# Reading a minibinder's interface with a Knr4/Smi1-like protein

The target is a Knr4/Smi1-like domain-containing protein: MPLDWTAWEIEPGSAVNEQLIAQVQQRLGLEFPSLYLELVQYAAAATPGIGTFPYGNDYTCISEFFEFGLSNQPWSLLWYASPGRVPGLAAGCLPIARDAGGLLICLDFNSPGVAVEIFDPDSASRYPVAADFKAFVELWQP

The starting design is a 64-residue minibinder: SRLEERQDRLRVASGYFRYFSRLYRAYRRRGDPRAEIAGKIVDNLRREMERLVRNIEKVREALQ

Predicted structure:
Amino acid sequence: MPLDWTAWEIEPGSAVNEQLIAQVQQRLGLEFPSLYLELVQYAAAATPGIGTFPYGNDYTCISEFFEFGLSNQPWSLLWYASPGRVPGLAAGCLPIARDAGGLLICLDFNSPGVAVEIFDPDSASRYPVAADFKAFVELWQP
Amino acid sequence: SRLEERQDRLRVASGYFRYFSRLYRAYRRRGDPRAEIAGKIVDNLRREMERLVRNIEKVREALQ
Repeated sequence: MPLDWTAWEIEPGSAVNEQLIAQVQQRLGLEFPSLYLELVQYAAAATPGIGTFPYGNDYTCISEFFEFGLSNQPWSLLWYASPGRVPGLAAGCLPIARDAGGLLICLDFNSPGVAVEIFDPDSASRYPVAADFKAFVELWQP
Repeated sequence: SRLEERQDRLRVASGYFRYFSRLYRAYRRRGDPRAEIAGKIVDNLRREMERLVRNIEKVREALQ
């Protein structure tokens, strides 16, 4: 059964459809996790009201997901996909959101489950968060 | 610019810091166990903001 995204206080608002998904995936040469695609079809640029999660011995919260689509703006997914845009970010890692402090929440397409990790753009440090996007969403709490 | 980007991130982090600080104090006042997590978030945001301030200083120095 599809997730009820209102459980995380995410407002609906999306024009993302299967055609746009295909275009973005073809542009990037990537296949996104199905649950992430479910989220962007519900809210193209989600701002969860309930999105606190642990990483290591710390906690943070999601500030915003980057807008899924073909626009190339600093609030858009494709902006962060451009080579060299995020210095030190490994190929195959794609920022999909930002935490409250400005760290990048990334999908690692080099990992078998497309793991979620935090990337600090100032130090180039990487912090594991979850083995896949489903496990990431399961961490979200008030 | 790099400076404007860092300043914007600091502004956003400061807003979350104030919000979770308010939640922390409310939870603590009523003995709510959620105070522990709120406190950890406040501490993490403080560290992130301190890092951002240092980065802003470095960027300003590079522009001189």

Two binder helices lie against the target's strands and loops. On the first, R6 and R9 form salt bridges with target D122, Y16 rests on target C61, S63 and A100, and F20 also meets C61. On the second, I37, K40, I41 and N44 gather around target Y59, while L45 and E48 touch target A100 and L103, respectively. Binder R47, R51 and N55 reach the target aspartates D58, D120 and D122.

All structures and binding outcomes here are computed, and none has been checked by experiment. Each trial makes one mutation in the incumbent, the best design so far.

## Trial 1: R51E

R51E reverses the charge of a second-helix arginine that pairs with target D120. Once it is introduced, the predicted interaction weakens sharply. The binder has no reliable placement, so there are no new contacts to read, but repulsion from target D120 and D122 is a likely cause.

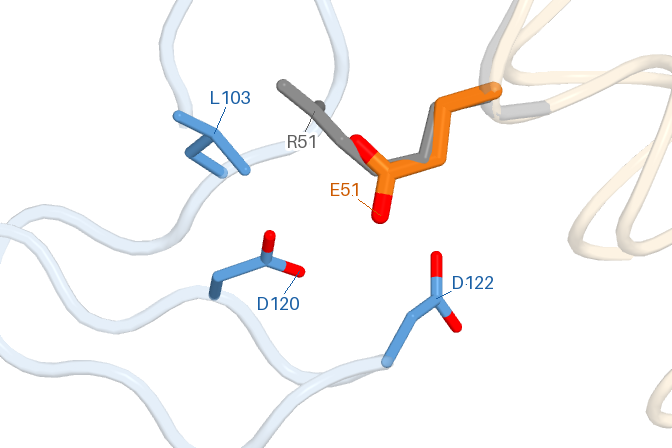
R51E laid onto the earlier design's pose, with the old side chain gray, the new one orange and target L103, D120 and D122 blue. Here and below, any dashes link polar atoms that lie close in one sampled model; only those that persist from model to model count as bonds in the text.

## Trial 2: E48R

E48R reverses the charge of a second-helix glutamate lying against target L103. Versus the incumbent, it is predicted to bind far better, and it is carried forward.

The arginine keeps L103, touches target G101, hydrogen-bonds to T60 and forms a salt bridge with D99. Elsewhere, binder D8 pairs with target R98, and binder Y16 loses a hydrogen bond to target S63. Giving D99 an oppositely charged neighbor probably drives the gain.

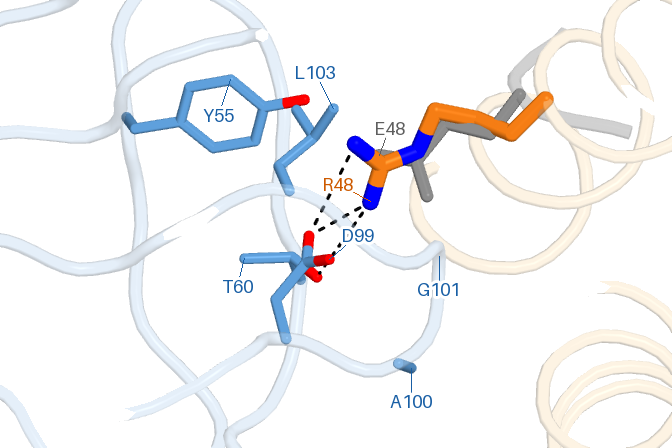
E48R among target Y55, T60, D99, A100, G101 and L103.

## Trial 3: R6L

R6L replaces a first-helix arginine that, in the incumbent, no longer has a lasting target contact. Scoring it suggests better predicted binding, so the incumbent becomes E48R+R6L.

The leucine has no lasting contact either. Binder R48 gains a hydrogen bond to target Y55, and binder R51 settles against target D122. Meanwhile, target R98 loses its pairing with binder D8 and sits near the like-charged binder R9. These mixed shifts do not clearly explain the gain.

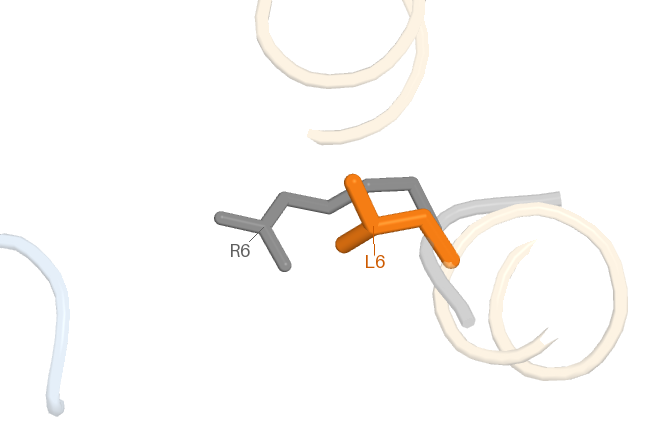
R6L, with no target residue near enough to draw.

## Trial 4: E5K

E5K flips the charge of a first-helix glutamate with no regular target partner. The predicted binding call is essentially no change, and the incumbent stays. The lysine only grazes target W79, probably too lightly to matter.

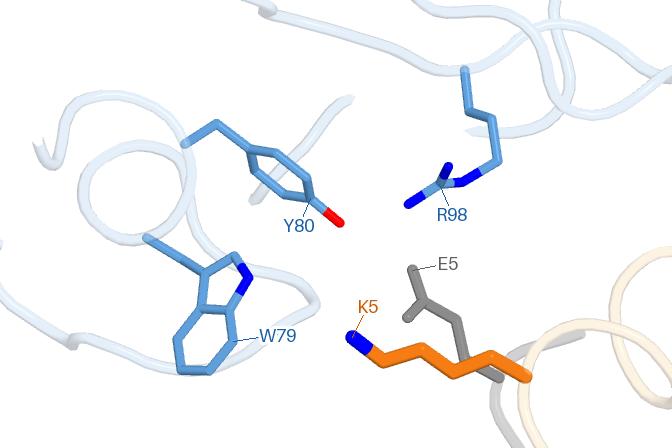
E5K with target W79, Y80 and R98.

## Trial 5: R48P

R48P replaces the arginine that bonds with target Y55 and D99 and lies against G101 and L103. Bearing this mutation, the binder is expected to bind much less strongly. Of those partners, proline keeps only G101, and binder N44 and R47 lose their respective bonds to target Y55 and D58. Besides removing the charge, proline may distort the helix.

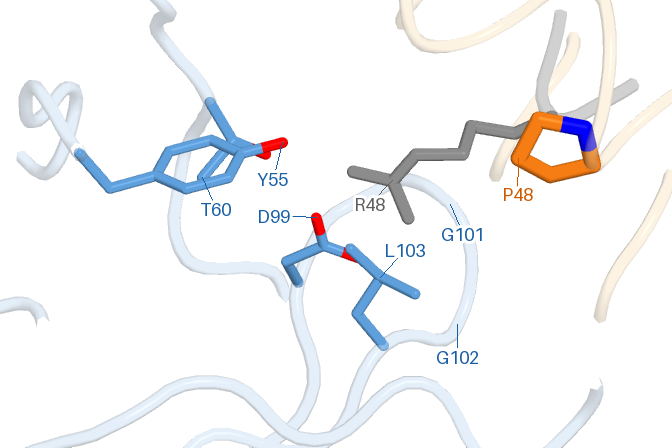
R48P with target Y55, T60, D99, G101, G102 and L103.

## Trial 6: R47H

R47H changes the second-helix arginine that forms a salt bridge with target D58. With histidine in place, the modelled interaction persists about unaltered, and the incumbent stays. H47 finds no stable partner, which suggests that the bridge contributes little.

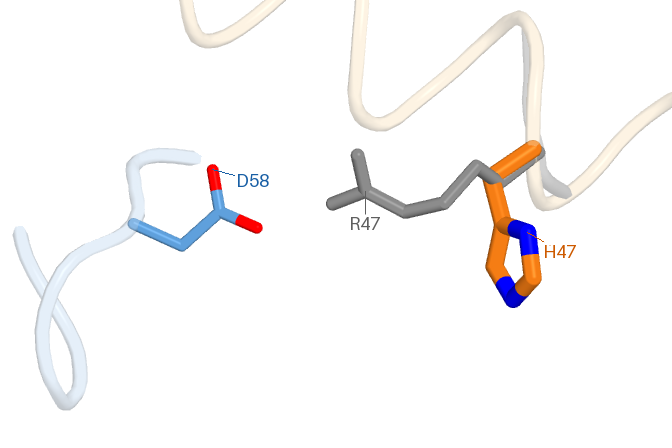
R47H beside target D58.

## Trial 7: Y16K

Y16K swaps the first-helix tyrosine covering target C61, S63 and A100 for lysine. Versus the incumbent, it is predicted to bind worse. Lysine still reaches C61 and A100 but loses S63. Its slender, flexible chain is probably a poor substitute for a broad ring over these small residues.

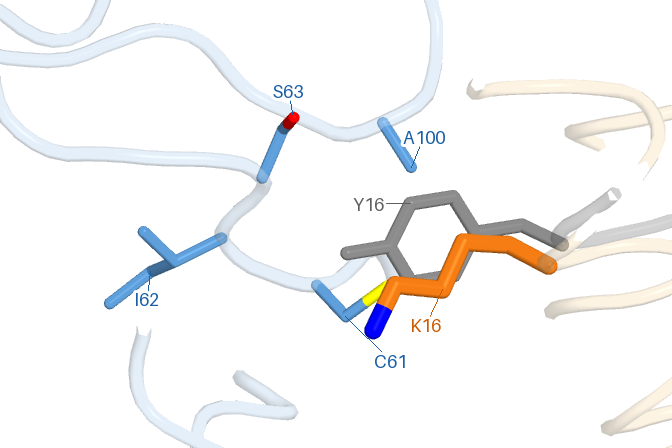
Y16K with target C61, I62, S63 and A100.

## Trial 8: Y16E

Y16E puts glutamate in place of the same ring over target C61, S63 and A100. Scoring points to far poorer predicted binding. Of the three, only A100 stays in contact. Glutamate offers less nonpolar surface than lysine and brings negative charge to an acidic face, and either could explain the larger loss.

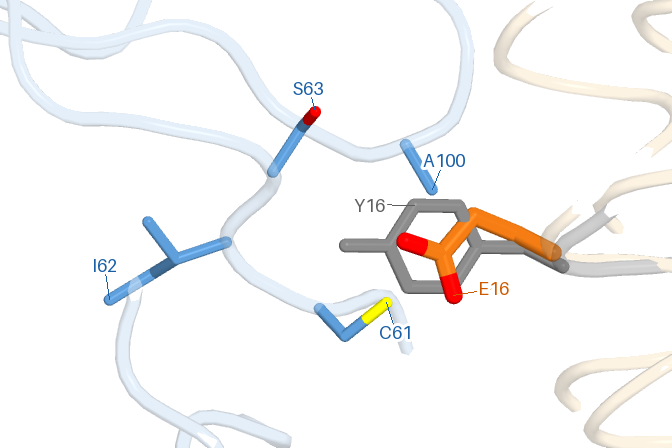
Y16E with target C61, I62, S63 and A100.

## Trial 9: N44S

N44S shortens a second-helix asparagine that touches target D58 and hydrogen-bonds to target Y55 and the backbone of Y59. The computed binding call is a loss. Serine merely brushes Y55 and Y59, apparently lacking the reach of the amide, which can donate and accept hydrogen bonds through separate atoms.

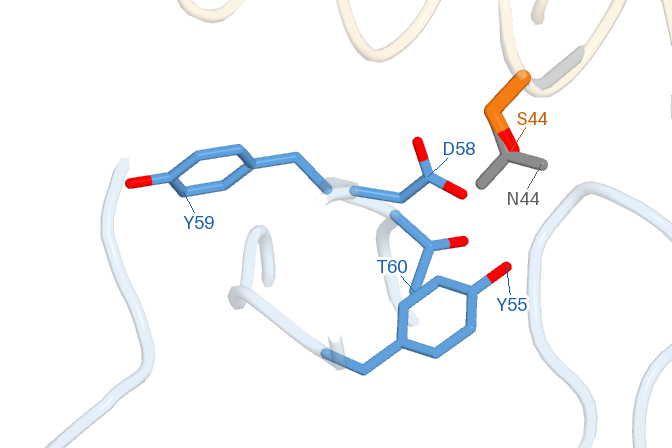
N44S with target Y55, D58, Y59 and T60.

## Trial 10: R48Y

R48Y places an aromatic ring where arginine meets target Y55, D99, G101 and L103. Bearing it, the binder is predicted to bind far less strongly. No dependable bound arrangement emerges, so the reason is uncertain. Tyrosine cannot form the salt bridge to D99, and its rigid ring may fit badly.

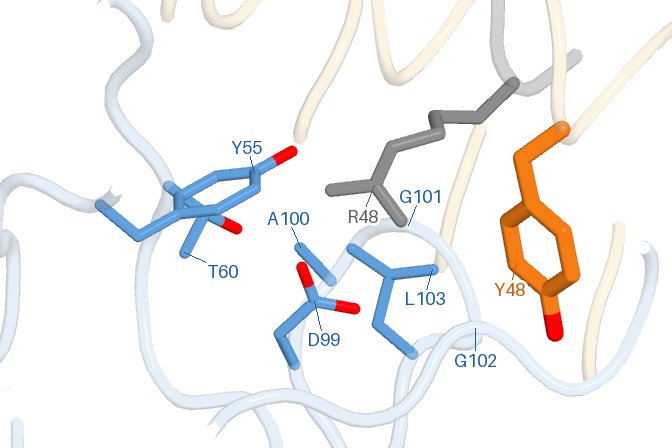
R48Y near target Y55, T60, D99, G101 and L103.

## Trial 11: I37Y

I37Y enlarges a second-helix isoleucine resting on target Y59. Once it is introduced, the predicted interaction weakens. Yet the tyrosine keeps Y59, adds target T52 and P142, and hydrogen-bonds to the P142 backbone. These contacts do not explain the loss, a reminder that touching more of the target need not help.

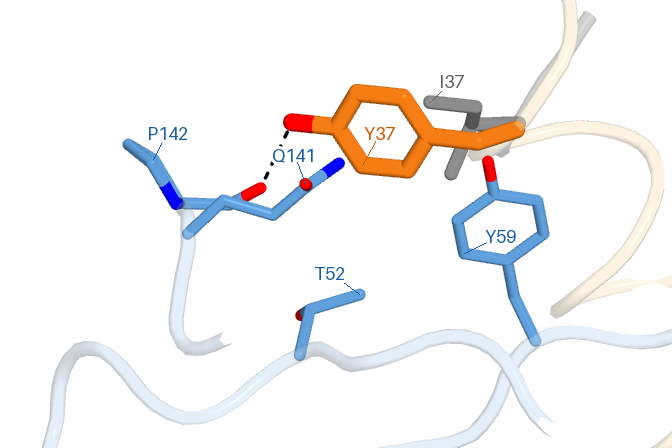
I37Y with target T52, Y59, Q141 and P142.

## Trial 12: R47K

R47K replaces the arginine paired with target D58 while keeping its charge. Versus the incumbent, it is expected to bind about equally well, and it is not adopted. Lysine, like histidine, holds no lasting contact, further evidence that this salt bridge is dispensable.

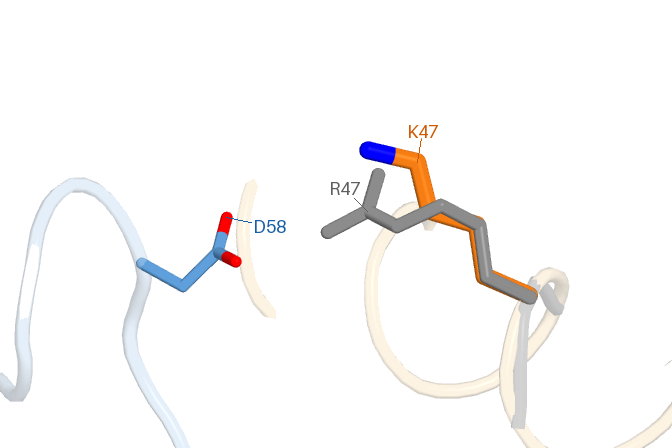
R47K beside target D58.

## Trial 13: R51Q

R51Q neutralizes an arginine that now bridges to both target D120 and D122. Scoring suggests roughly unchanged predicted binding, so the incumbent stays.

Glutamine only skims D122, and binder R48 loses its salt bridge to target D99, so even that pairing seems not to be essential by itself. Set beside R51E, which was made in the starting design, this suggests that avoiding negative charge at 51 matters more than keeping positive charge.

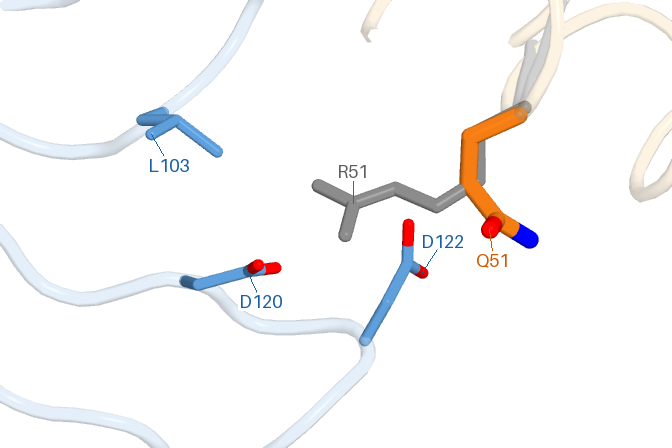
R51Q with target L103, D120 and D122.

## Trial 14: R48E

R48E restores the starting glutamate where arginine contacts target Y55, D99, G101 and L103, leaving R6L in place. The predicted binding call is a loss. Glutamate retains only L103, and target D122 trades its salt bridge with binder R51 for one with binder R9. The likely cost lies in losing arginine's several contacts and returning an acid to the vicinity of D99.

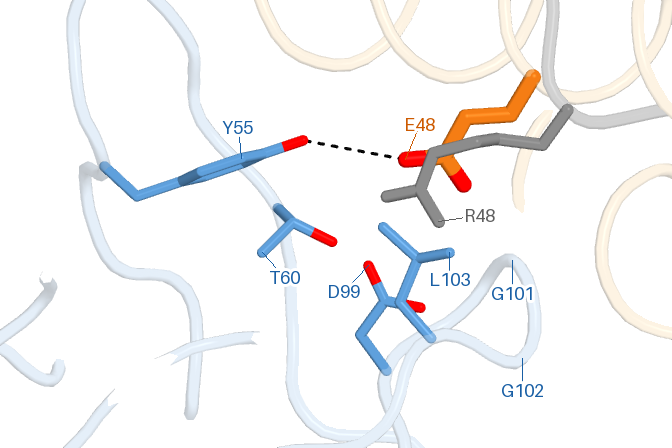
R48E with target Y55, T60, D99, G101, G102 and L103.

## Trial 15: I37T

I37T puts a smaller, more polar residue where isoleucine leans on target Y59. Bearing it, the binder is modelled to bind with about the same strength, and the incumbent stays. Threonine preserves the Y59 contact. It branches close to the backbone as isoleucine does, and that compact shape may suit the site better than tyrosine's.

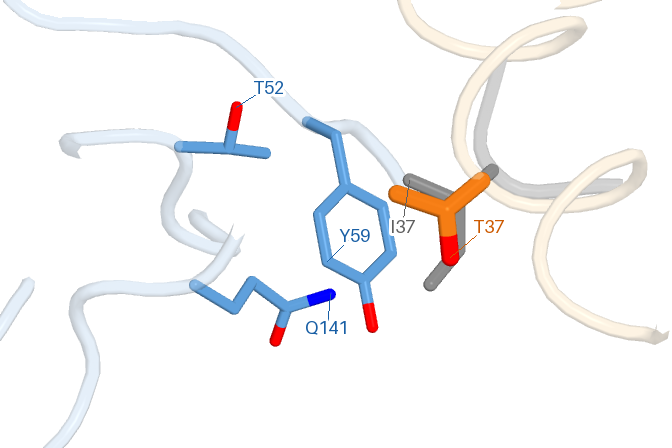
I37T with target T52, Y59 and Q141.

## Trial 16: L45P

L45P replaces a leucine in the middle of the second helix that sits against target A100. Once proline is introduced, the predicted interaction weakens greatly, and the binder cannot be placed with confidence. Proline lacks the backbone hydrogen that helical bonding requires, so it plausibly disrupts the helix carrying most of the interface.

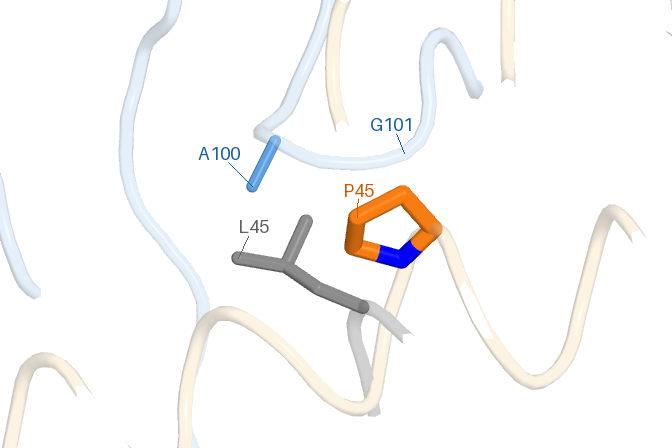
L45P with target A100 and G101.

## What this target wants from a binder

The best design of the series is E48R+R6L, predicted to bind far better than the start: SRLEELQDRLRVASGYFRYFSRLYRAYRRRGDPRAEIAGKIVDNLRRRMERLVRNIEKVREALQ

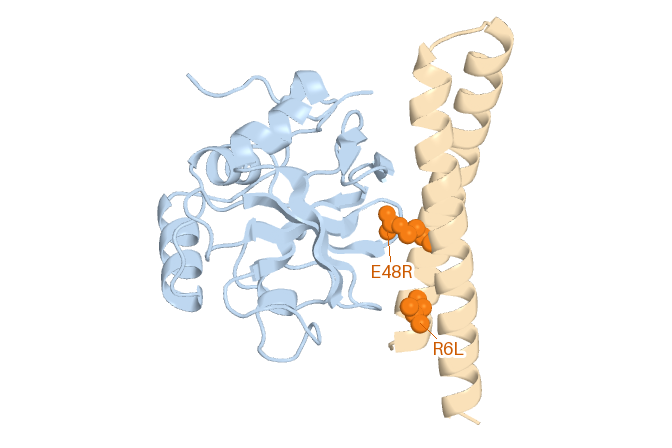
The final complex, with the target pale blue, the binder pale orange and the side chains of E48R+R6L as orange spheres.

The predictions favor arginine at binder position 48, where a long, positive side chain reaches target Y55 and D99 while lying along G101 and L103. They also favor tyrosine at 16, over target C61, S63 and A100, and asparagine at 44, bonding to target Y55 and the Y59 backbone. Leucine is preferred to arginine at 6, for no clear structural reason.

Binder position 37 accepts compact isoleucine or threonine against target Y59, while 47 tolerates histidine or lysine and 51 tolerates glutamine. Binder F20, K40, I41 and N55 also line the interface, but their preferences are untested.

The predictions argue against glutamate at binder positions 16, 48 and 51 on this acidic target face, and against proline at 45 or 48 in the second helix. Tyrosine at 37 or 48, lysine at 16 and the shorter serine at 44 are also expected to weaken binding.